# A minibinder against a DUF3368 domain-containing protein

The binder covers a mostly helical surface, bordered by loops and a short strand, on a DUF3368 domain-containing protein from unclassified Betaproteobacteria. Every structure and outcome here is computed, and none comes from an experiment.

Target sequence: MAREVVLADASPLIALARVGGLPWLRKLYKSISITEEVRGEATRARELPGAAAIAAAIKQGWIRVLRQEWSEPPLPLLDTGEASSLRAAIALGPGTLVLLDDLQARREAQRLGIAMTGTAGIIVEARRAGLIPAAGPVFARLAEEGFHLGDDLLQAILAELGEK

Starting binder, 76 residues: EEEEEEALEQALKYFGKEIGKRLMKDAPKIVENYKKTGTISKKDFDRLLLVDYFFGPYIKDPELLKELKEIIEKNR

This is the structural model for those sequences.
């Protein structure tokens, strides 16, 4: 528990911020970490609705920006935020969880043996923890914000949760 | 390894450990049944979708993961 580190790529962080989900991350994990590359991406897009909430969470200190950078391994198929997050996860060790949504990044994490979840996983966990009364409305809100999960996966999740 | 088991245990918390363990236990059986019959029920298809999304990173057998993803794609 105290040794568990949770890293986030920019995409799930932005998606959760847009639906008011940063408090869920705080409740579930107490703090999370991001690389400088992810911080730059998540806060440089000031026109996005969630960027101010992310910046506030960094200022409050529960989203921590890692000061150390790593250049290995080479991850040429990934963008800089994703690559930096996986490099950090390797360096920080097997107790590290990474929030990733991109399929290529998830595939690389699997190859490297890195534990991961994504935006959908956080919403399911928040529902199971009682932080939200239902996951369906949150997924609908994500779709309105342009974050689509895929209809078949969404329906499988809702059926398993006992929701429509 | 023990570290990989701990990572899987944390990933399982999204559906509760008992449900997640059942999904992981049954996924190879679902794949084998599809290979024998050429068909998959909606319930079993949905269970493969959940396994792929939530537990794909923790499937140690890369051939199982490959076959599971192929079944999903073919039956979408």
């Amino acid at each position: 528990m105290a040794r568990e580190v949770v890293l986030a790529d920019a995409s799930p962080l932005i998606a959760l911020a847009r639906v008011g989900g940063l408090p869920w991350l705080r409740k579930l994990y107490k703090s999370i970490s991001i690389t400088e590359e992810v911080r730059g991406e998540a806060t440089r897009a000031r026109e996005l609705p969630g960027a101010a909430a992310i910046a506030a969470a960094i200022k409050q200190g529960w989203i921590r920006v890692l000061r150390q950078e790593w250049s290995e391994p080479p991850l040429p198929l990934l963008d800089t935020g994703e690559a930096s997050s996986l490099r950090a996860a390797i360096a920080l060790g097997p107790g590290t969880l990474v929030l990733l949504d991109d399929l290529q990044a998830r595939r690389e994490a699997q190859r490297l043996g890195i534990a991961m979840t994504g935006t959908a996983g956080i919403i399911v966990e928040a529902r199971r923890a009682g932080l939200i009364p239902a996951a369906g409305p949150v997924f609908a809100r994500l779709a309105e914000e342009g974050f689509h999960l895929g209809d078949d996966l969404l329906q499988a999740i809702l059926a398993e949760l006992g929701e429509k | 390894e023990e570290e990989e088991e701990e990572a899987l245990e944390q990933a399982l918390k999204y559906f509760g450990k008992e449900i997640g363990k059942r999904l992981m236990k049954d996924a190879p059986k679902i794949v084998e049944n599809y290979k024998k019959t050429g068909t998959i029920s909606k319930k079993d298809f949905d269970r493969l979708l959940l396994v792929d999304y939530f537990f794909g990173p923790y499937i140690k057998d890369p051939e199982l993961l490959k076959e599971l993803k192929e079944i999903i794609e073919k039956n979408r």

Substitutions are made in the binder and compared with the working design, the best so far.

## Helix 1 and helix 3

Where does F15->L + L65->R land relative to the starting design?

Prediction: Below it. Binder F15 lies against target V124 and E160, while L65, in helix 4, only grazes target Q110. The variant cannot be placed reliably, so its contacts offer no explanation.

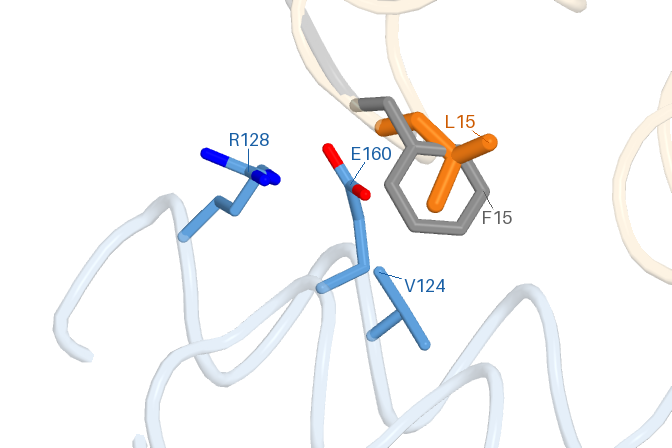
F15->L near target V124, R128 and E160, with the old side chain gray, the new one orange and target residues blue. Here and below, any dashes link polar atoms that lie close in one sampled model; the text goes by what most predictions agree on, which may be fewer bonds.

How does L49->N + Y53->Q affect target engagement?

Prediction: Probably much weaker engagement. In helix 3, L49 covers target D152, L153 and A156. Binder Y53 meets target R106, A120 and L153, with a backbone hydrogen bond to R106. No dependable pose emerges, and polar amides may suit this partly hydrophobic patch poorly.

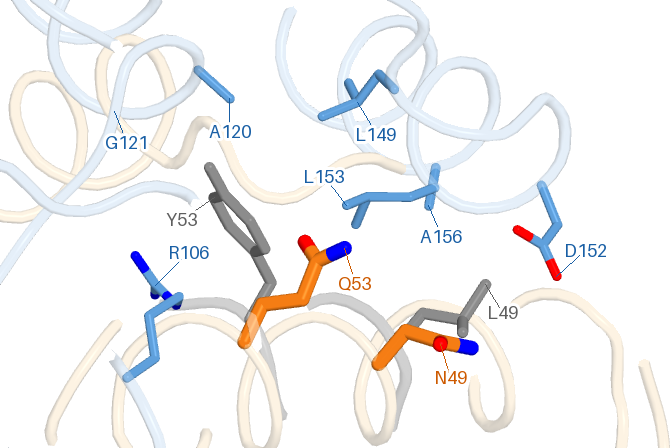
L49->N + Y53->Q, laid onto the earlier pose, near target R106, A120, D152, L153 and A156.

Is L49->F + L50->V beneficial, detrimental or neutral?

Prediction: Strongly detrimental. Both leucines rest on one target helix, with L50 reaching A156, I157 and E160. The new pose is uncertain, but enlarging one side chain and shortening its neighbor could spoil the fit.

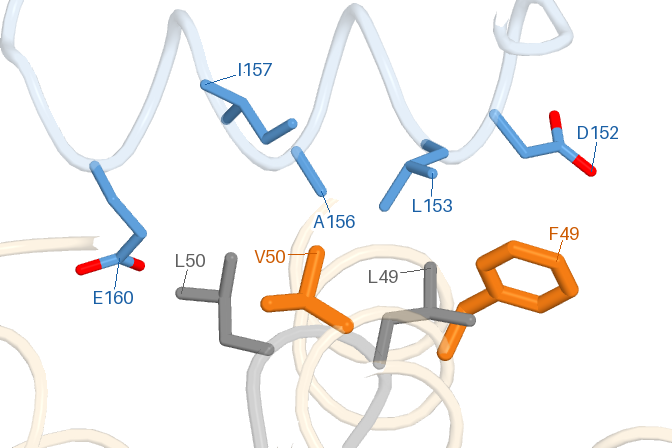
L49->F + L50->V beside target D152, L153, A156, I157 and E160.

Where does A7->L + Y14->T rank against the working design?

Prediction: Above it. In helix 1, L7 settles against target A115, which alanine hardly reached. T14 gives up tyrosine's hydrogen bond to target T117, keeps G121 and adds V124. Binder F54 also gains target A120. Better nonpolar packing may outweigh the lost bond, and both substitutions carry forward.

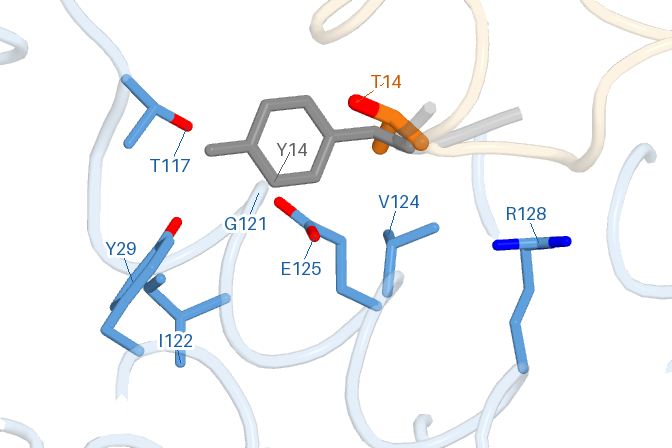
Y14->T among target T117, G121 and V124.

## Loop contacts and helix edges

What does L7->F + Y58->M do to engagement?

Prediction: Probably weakens it. F7 still meets target A115. Binder Y58, in a loop, touches A115 and hydrogen-bonds to the target M116 backbone, whereas methionine makes no lasting contact. Losing that anchor is a plausible cause.

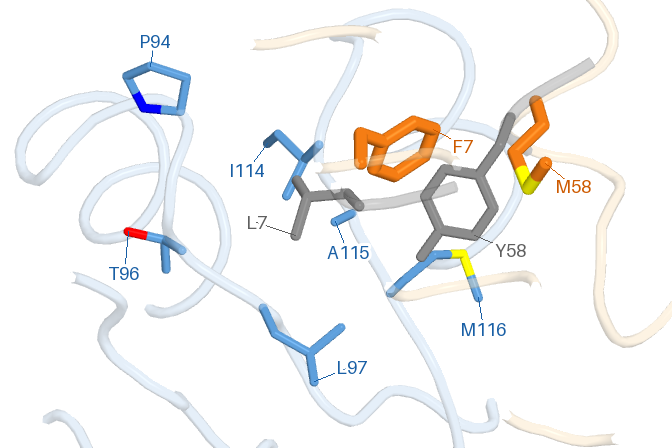
L7->F + Y58->M near target L97, A115 and M116.

Which label fits I19->L + R76->N: beneficial, detrimental or neutral?

Prediction: Strongly detrimental. Binder residue 19, in helix 2, keeps its contact with target E160. At the binder's C-terminus, neutral asparagine cannot replace arginine's salt bridge to target D152. That loss may dominate, despite a new hydrogen bond from binder K69 to target Q110.

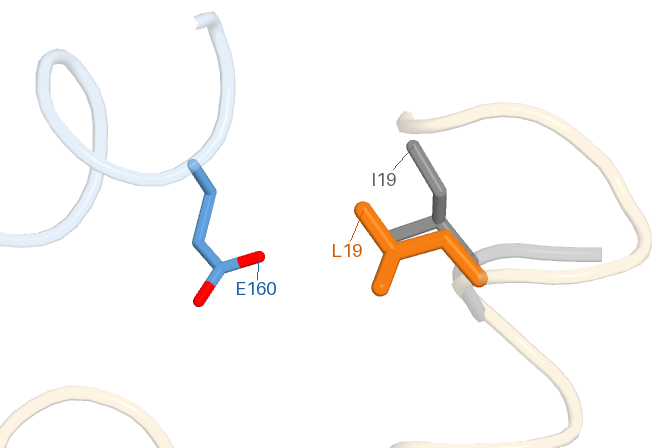
I19->L beside target E160.

How does G16->D + Y58->I compare with the working design?

Prediction: Far below it. Binder G16 sits in a loop just within reach of target R128, and the variant has no trustworthy pose. Aspartate may restrict a turn that needs glycine's flexibility, and isoleucine lacks tyrosine's ring and hydroxyl.

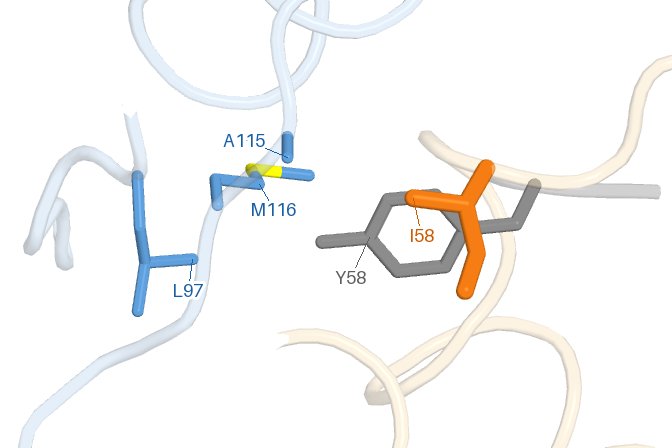
Y58->I near target L97, A115 and M116.

What follows for engagement from F45->Y + L49->K?

Prediction: Probably weaker engagement. In helix 3, Y45 gains a hydrogen bond to target D152, while K49 keeps target D152 and L153 but loses A156. Binder R76 loses its salt bridge, perhaps because the new side chains compete for D152.

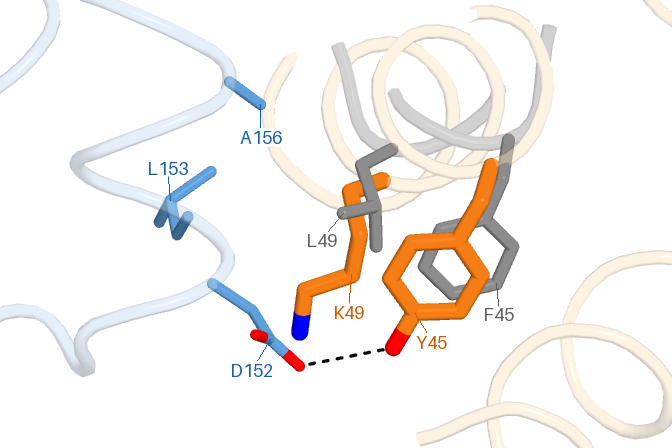
F45->Y + L49->K beside target D152, L153 and A156.

Is L7->F + R76->Y helpful, harmful or neutral?

Prediction: Very harmful. F7 spreads beyond target A115 to G95, T96 and L97, but Y76 only skims target G150 and D152. The wider contact apparently cannot make up for the missing salt bridge.

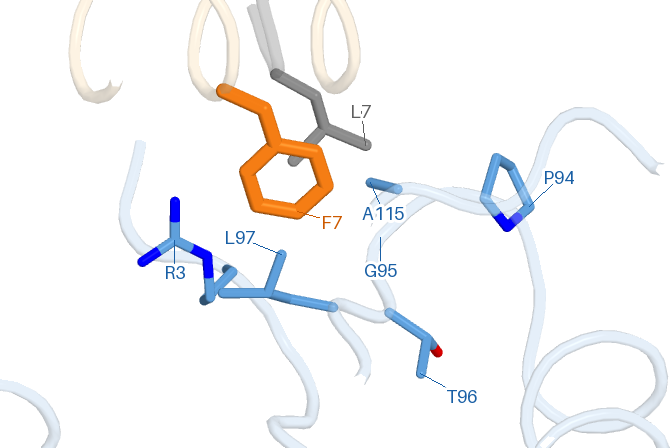
L7->F near target G95, T96, L97 and A115.

## Helix 3 and its neighbors

Where does D46->S + F54->L stand relative to the working design?

Prediction: Far below it. Binder D46 touches target A156, and F54 spans target A120 and I157. The variant's placement is unresolved, though leucine may be too small to fill the ring's hydrophobic site.

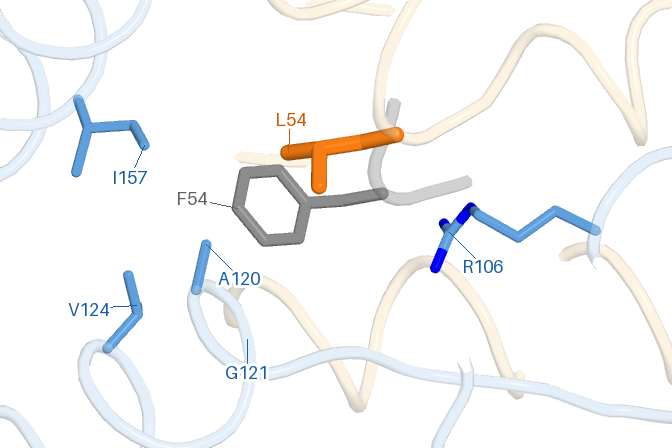
F54->L among target A120, G121, V124 and I157.

How does engagement respond to E1->S + I19->T?

Prediction: It probably strengthens. Neither residue at the binder's N-terminus holds onto the target, and T19 touches target E160 as isoleucine did. These contacts do not explain the gain. Both substitutions join the working design.

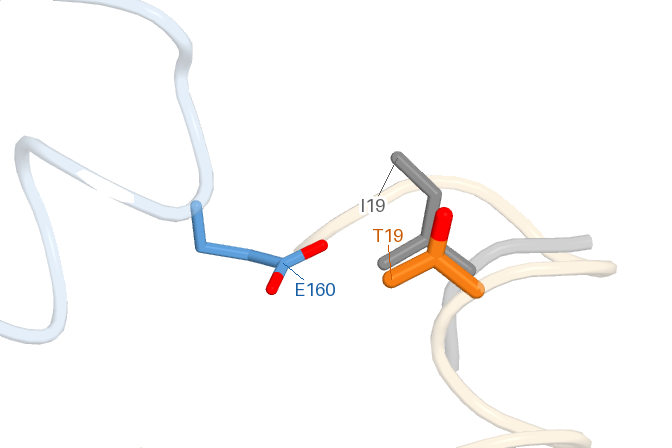
I19->T next to target E160.

Would you call K13->S + D46->V beneficial, detrimental or neutral?

Prediction: Detrimental. S13, in helix 1, loses lysine's faint contact with target R128, while V46 still meets target A156. Binder K42 replaces R76 in bridging to target D152, and binder T19 and F54 lose target E160 and A120, respectively. The cost may be indirect, since valine is also a poor helix former.

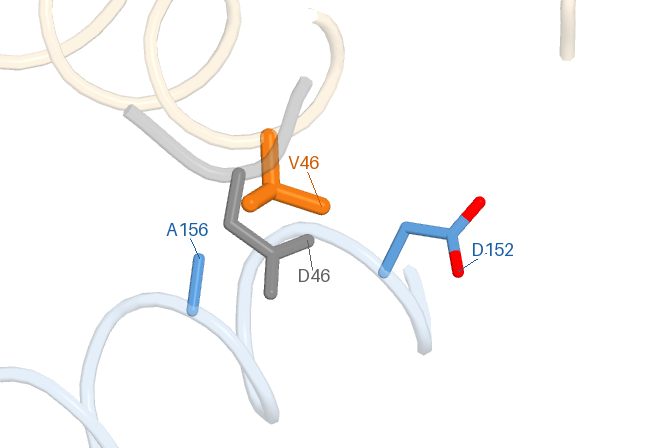
D46->V near target D152 and A156.

Where does D46->N + F54->S fall against the working design?

Prediction: Far below it. Binder residue 46 starts out beside target A156, and F54 covers target A120, G121 and I157. No reliable pose results. Small, polar serine would leave that nonpolar surface unfilled, consistent with the earlier F54->L variant.

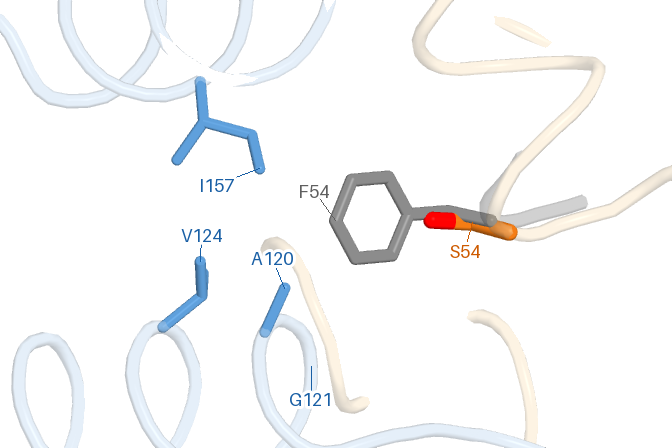
F54->S among target A120, G121, V124 and I157.

## Around target V124 and A156

What is the consequence of F15->Y + L65->F for engagement?

Prediction: Probably much weaker engagement. Y15 keeps target V124 and a backbone hydrogen bond to target R128 but loses E160. Binder T14 and T19 also lose target V124 and E160, respectively. Binder residue 65 has no persistent target contact either way. The added hydroxyl may displace this edge, or F65 may disturb the fold.

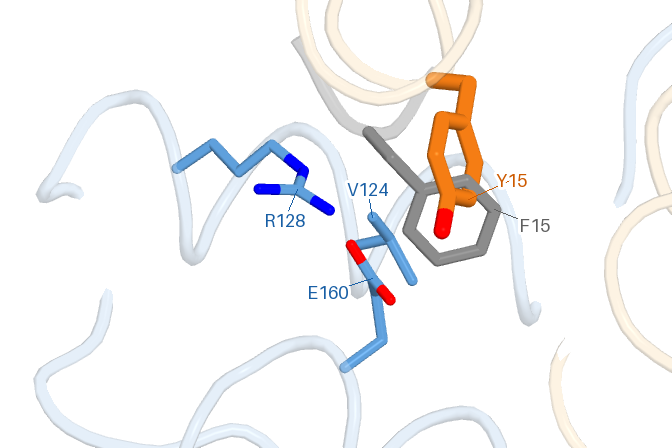
F15->Y near target V124, R128 and E160, with the old binder laid onto the new pose.

Does D46->N + L49->V count as beneficial, detrimental or neutral?

Prediction: Beneficial. N46 stays against target A156, V49 adds A156 to leucine's contacts with target D152 and L153, and binder F45 now leans on D152. Removing a negative charge near that aspartate may help, as may a compact nonpolar side chain. Both substitutions are kept, and the result points to F54->S as the likelier problem in the earlier pairing with N46.

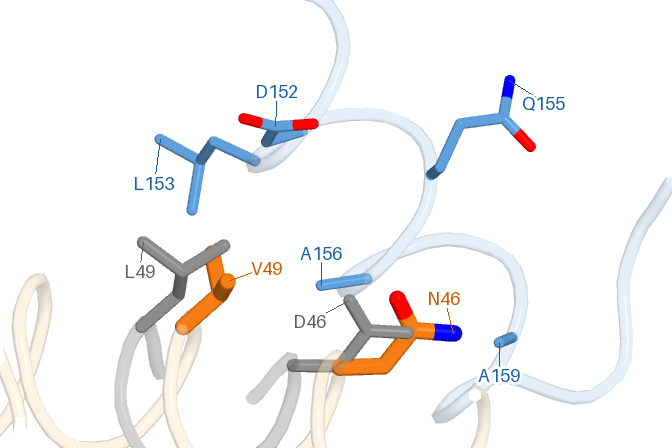
D46->N + L49->V beside target D152, L153 and A156.

## The binder's N-terminal region

Where does E3->S + Q10->Y land relative to the working design?

Prediction: Above it. S3 drops a marginal contact with target P94. In helix 1, Y10 reaches target R3 and L97, where glutamine had no stable partner. Binder E2 gains a salt bridge to target R3 and a backbone hydrogen bond to G113, and binder E4 hydrogen-bonds to target Q110. This broader footprint may outweigh the loss of binder Y58's hydrogen bond. Both substitutions are retained.

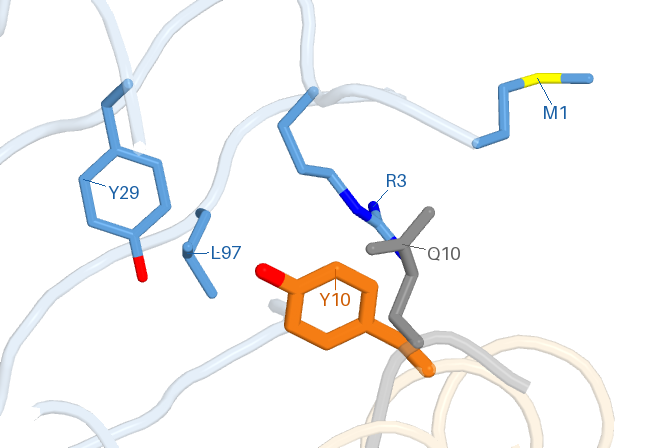
Q10->Y near target M1, R3, Y29 and L97.

## What this target wants

The best design combines E1->S + E3->S + A7->L + Q10->Y + Y14->T + I19->T + D46->N + L49->V. It is predicted to engage far better than the start, with a confidently modelled interface.

Final sequence: SESEEELLEYALKTFGKETGKRLMKDAPKIVENYKKTGTISKKDFNRLVLVDYFFGPYIKDPELLKELKEIIEKNR

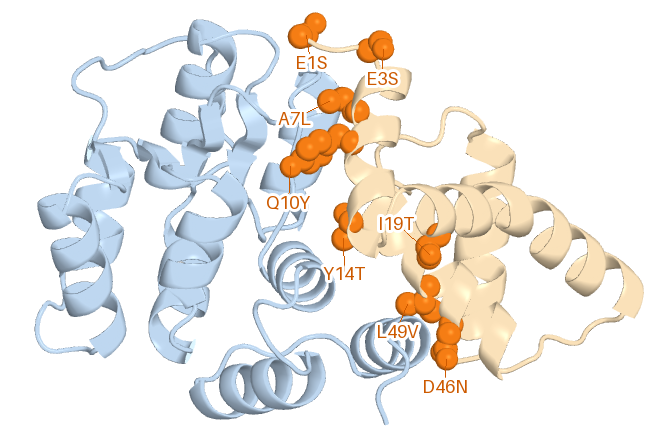
The final complex, with the target pale blue, the binder pale orange and side chains that differ from the start as orange spheres.

Because substitutions come in pairs, preferences at single positions are inferences. The predictions favor a hydrophobic helix 3 face on target L153, A156 and I157: compact valine at binder position 49, leucine at 50 and aromatic rings at 53 and 54, with neutral asparagine alongside at 46.

In helix 1, they favor leucine at 7 against target A115, tyrosine at 10 against target R3 and L97, and small threonine at 14 with phenylalanine at 15 against target V124. Binder Y58 lies against target M116, and binder E2 and R76 supply complementary charges for target R3 and D152.

The predictions argue against shrinking binder F54, placing polar or bulkier side chains at 49, replacing F15 or Y58, and removing the positive charge at 76.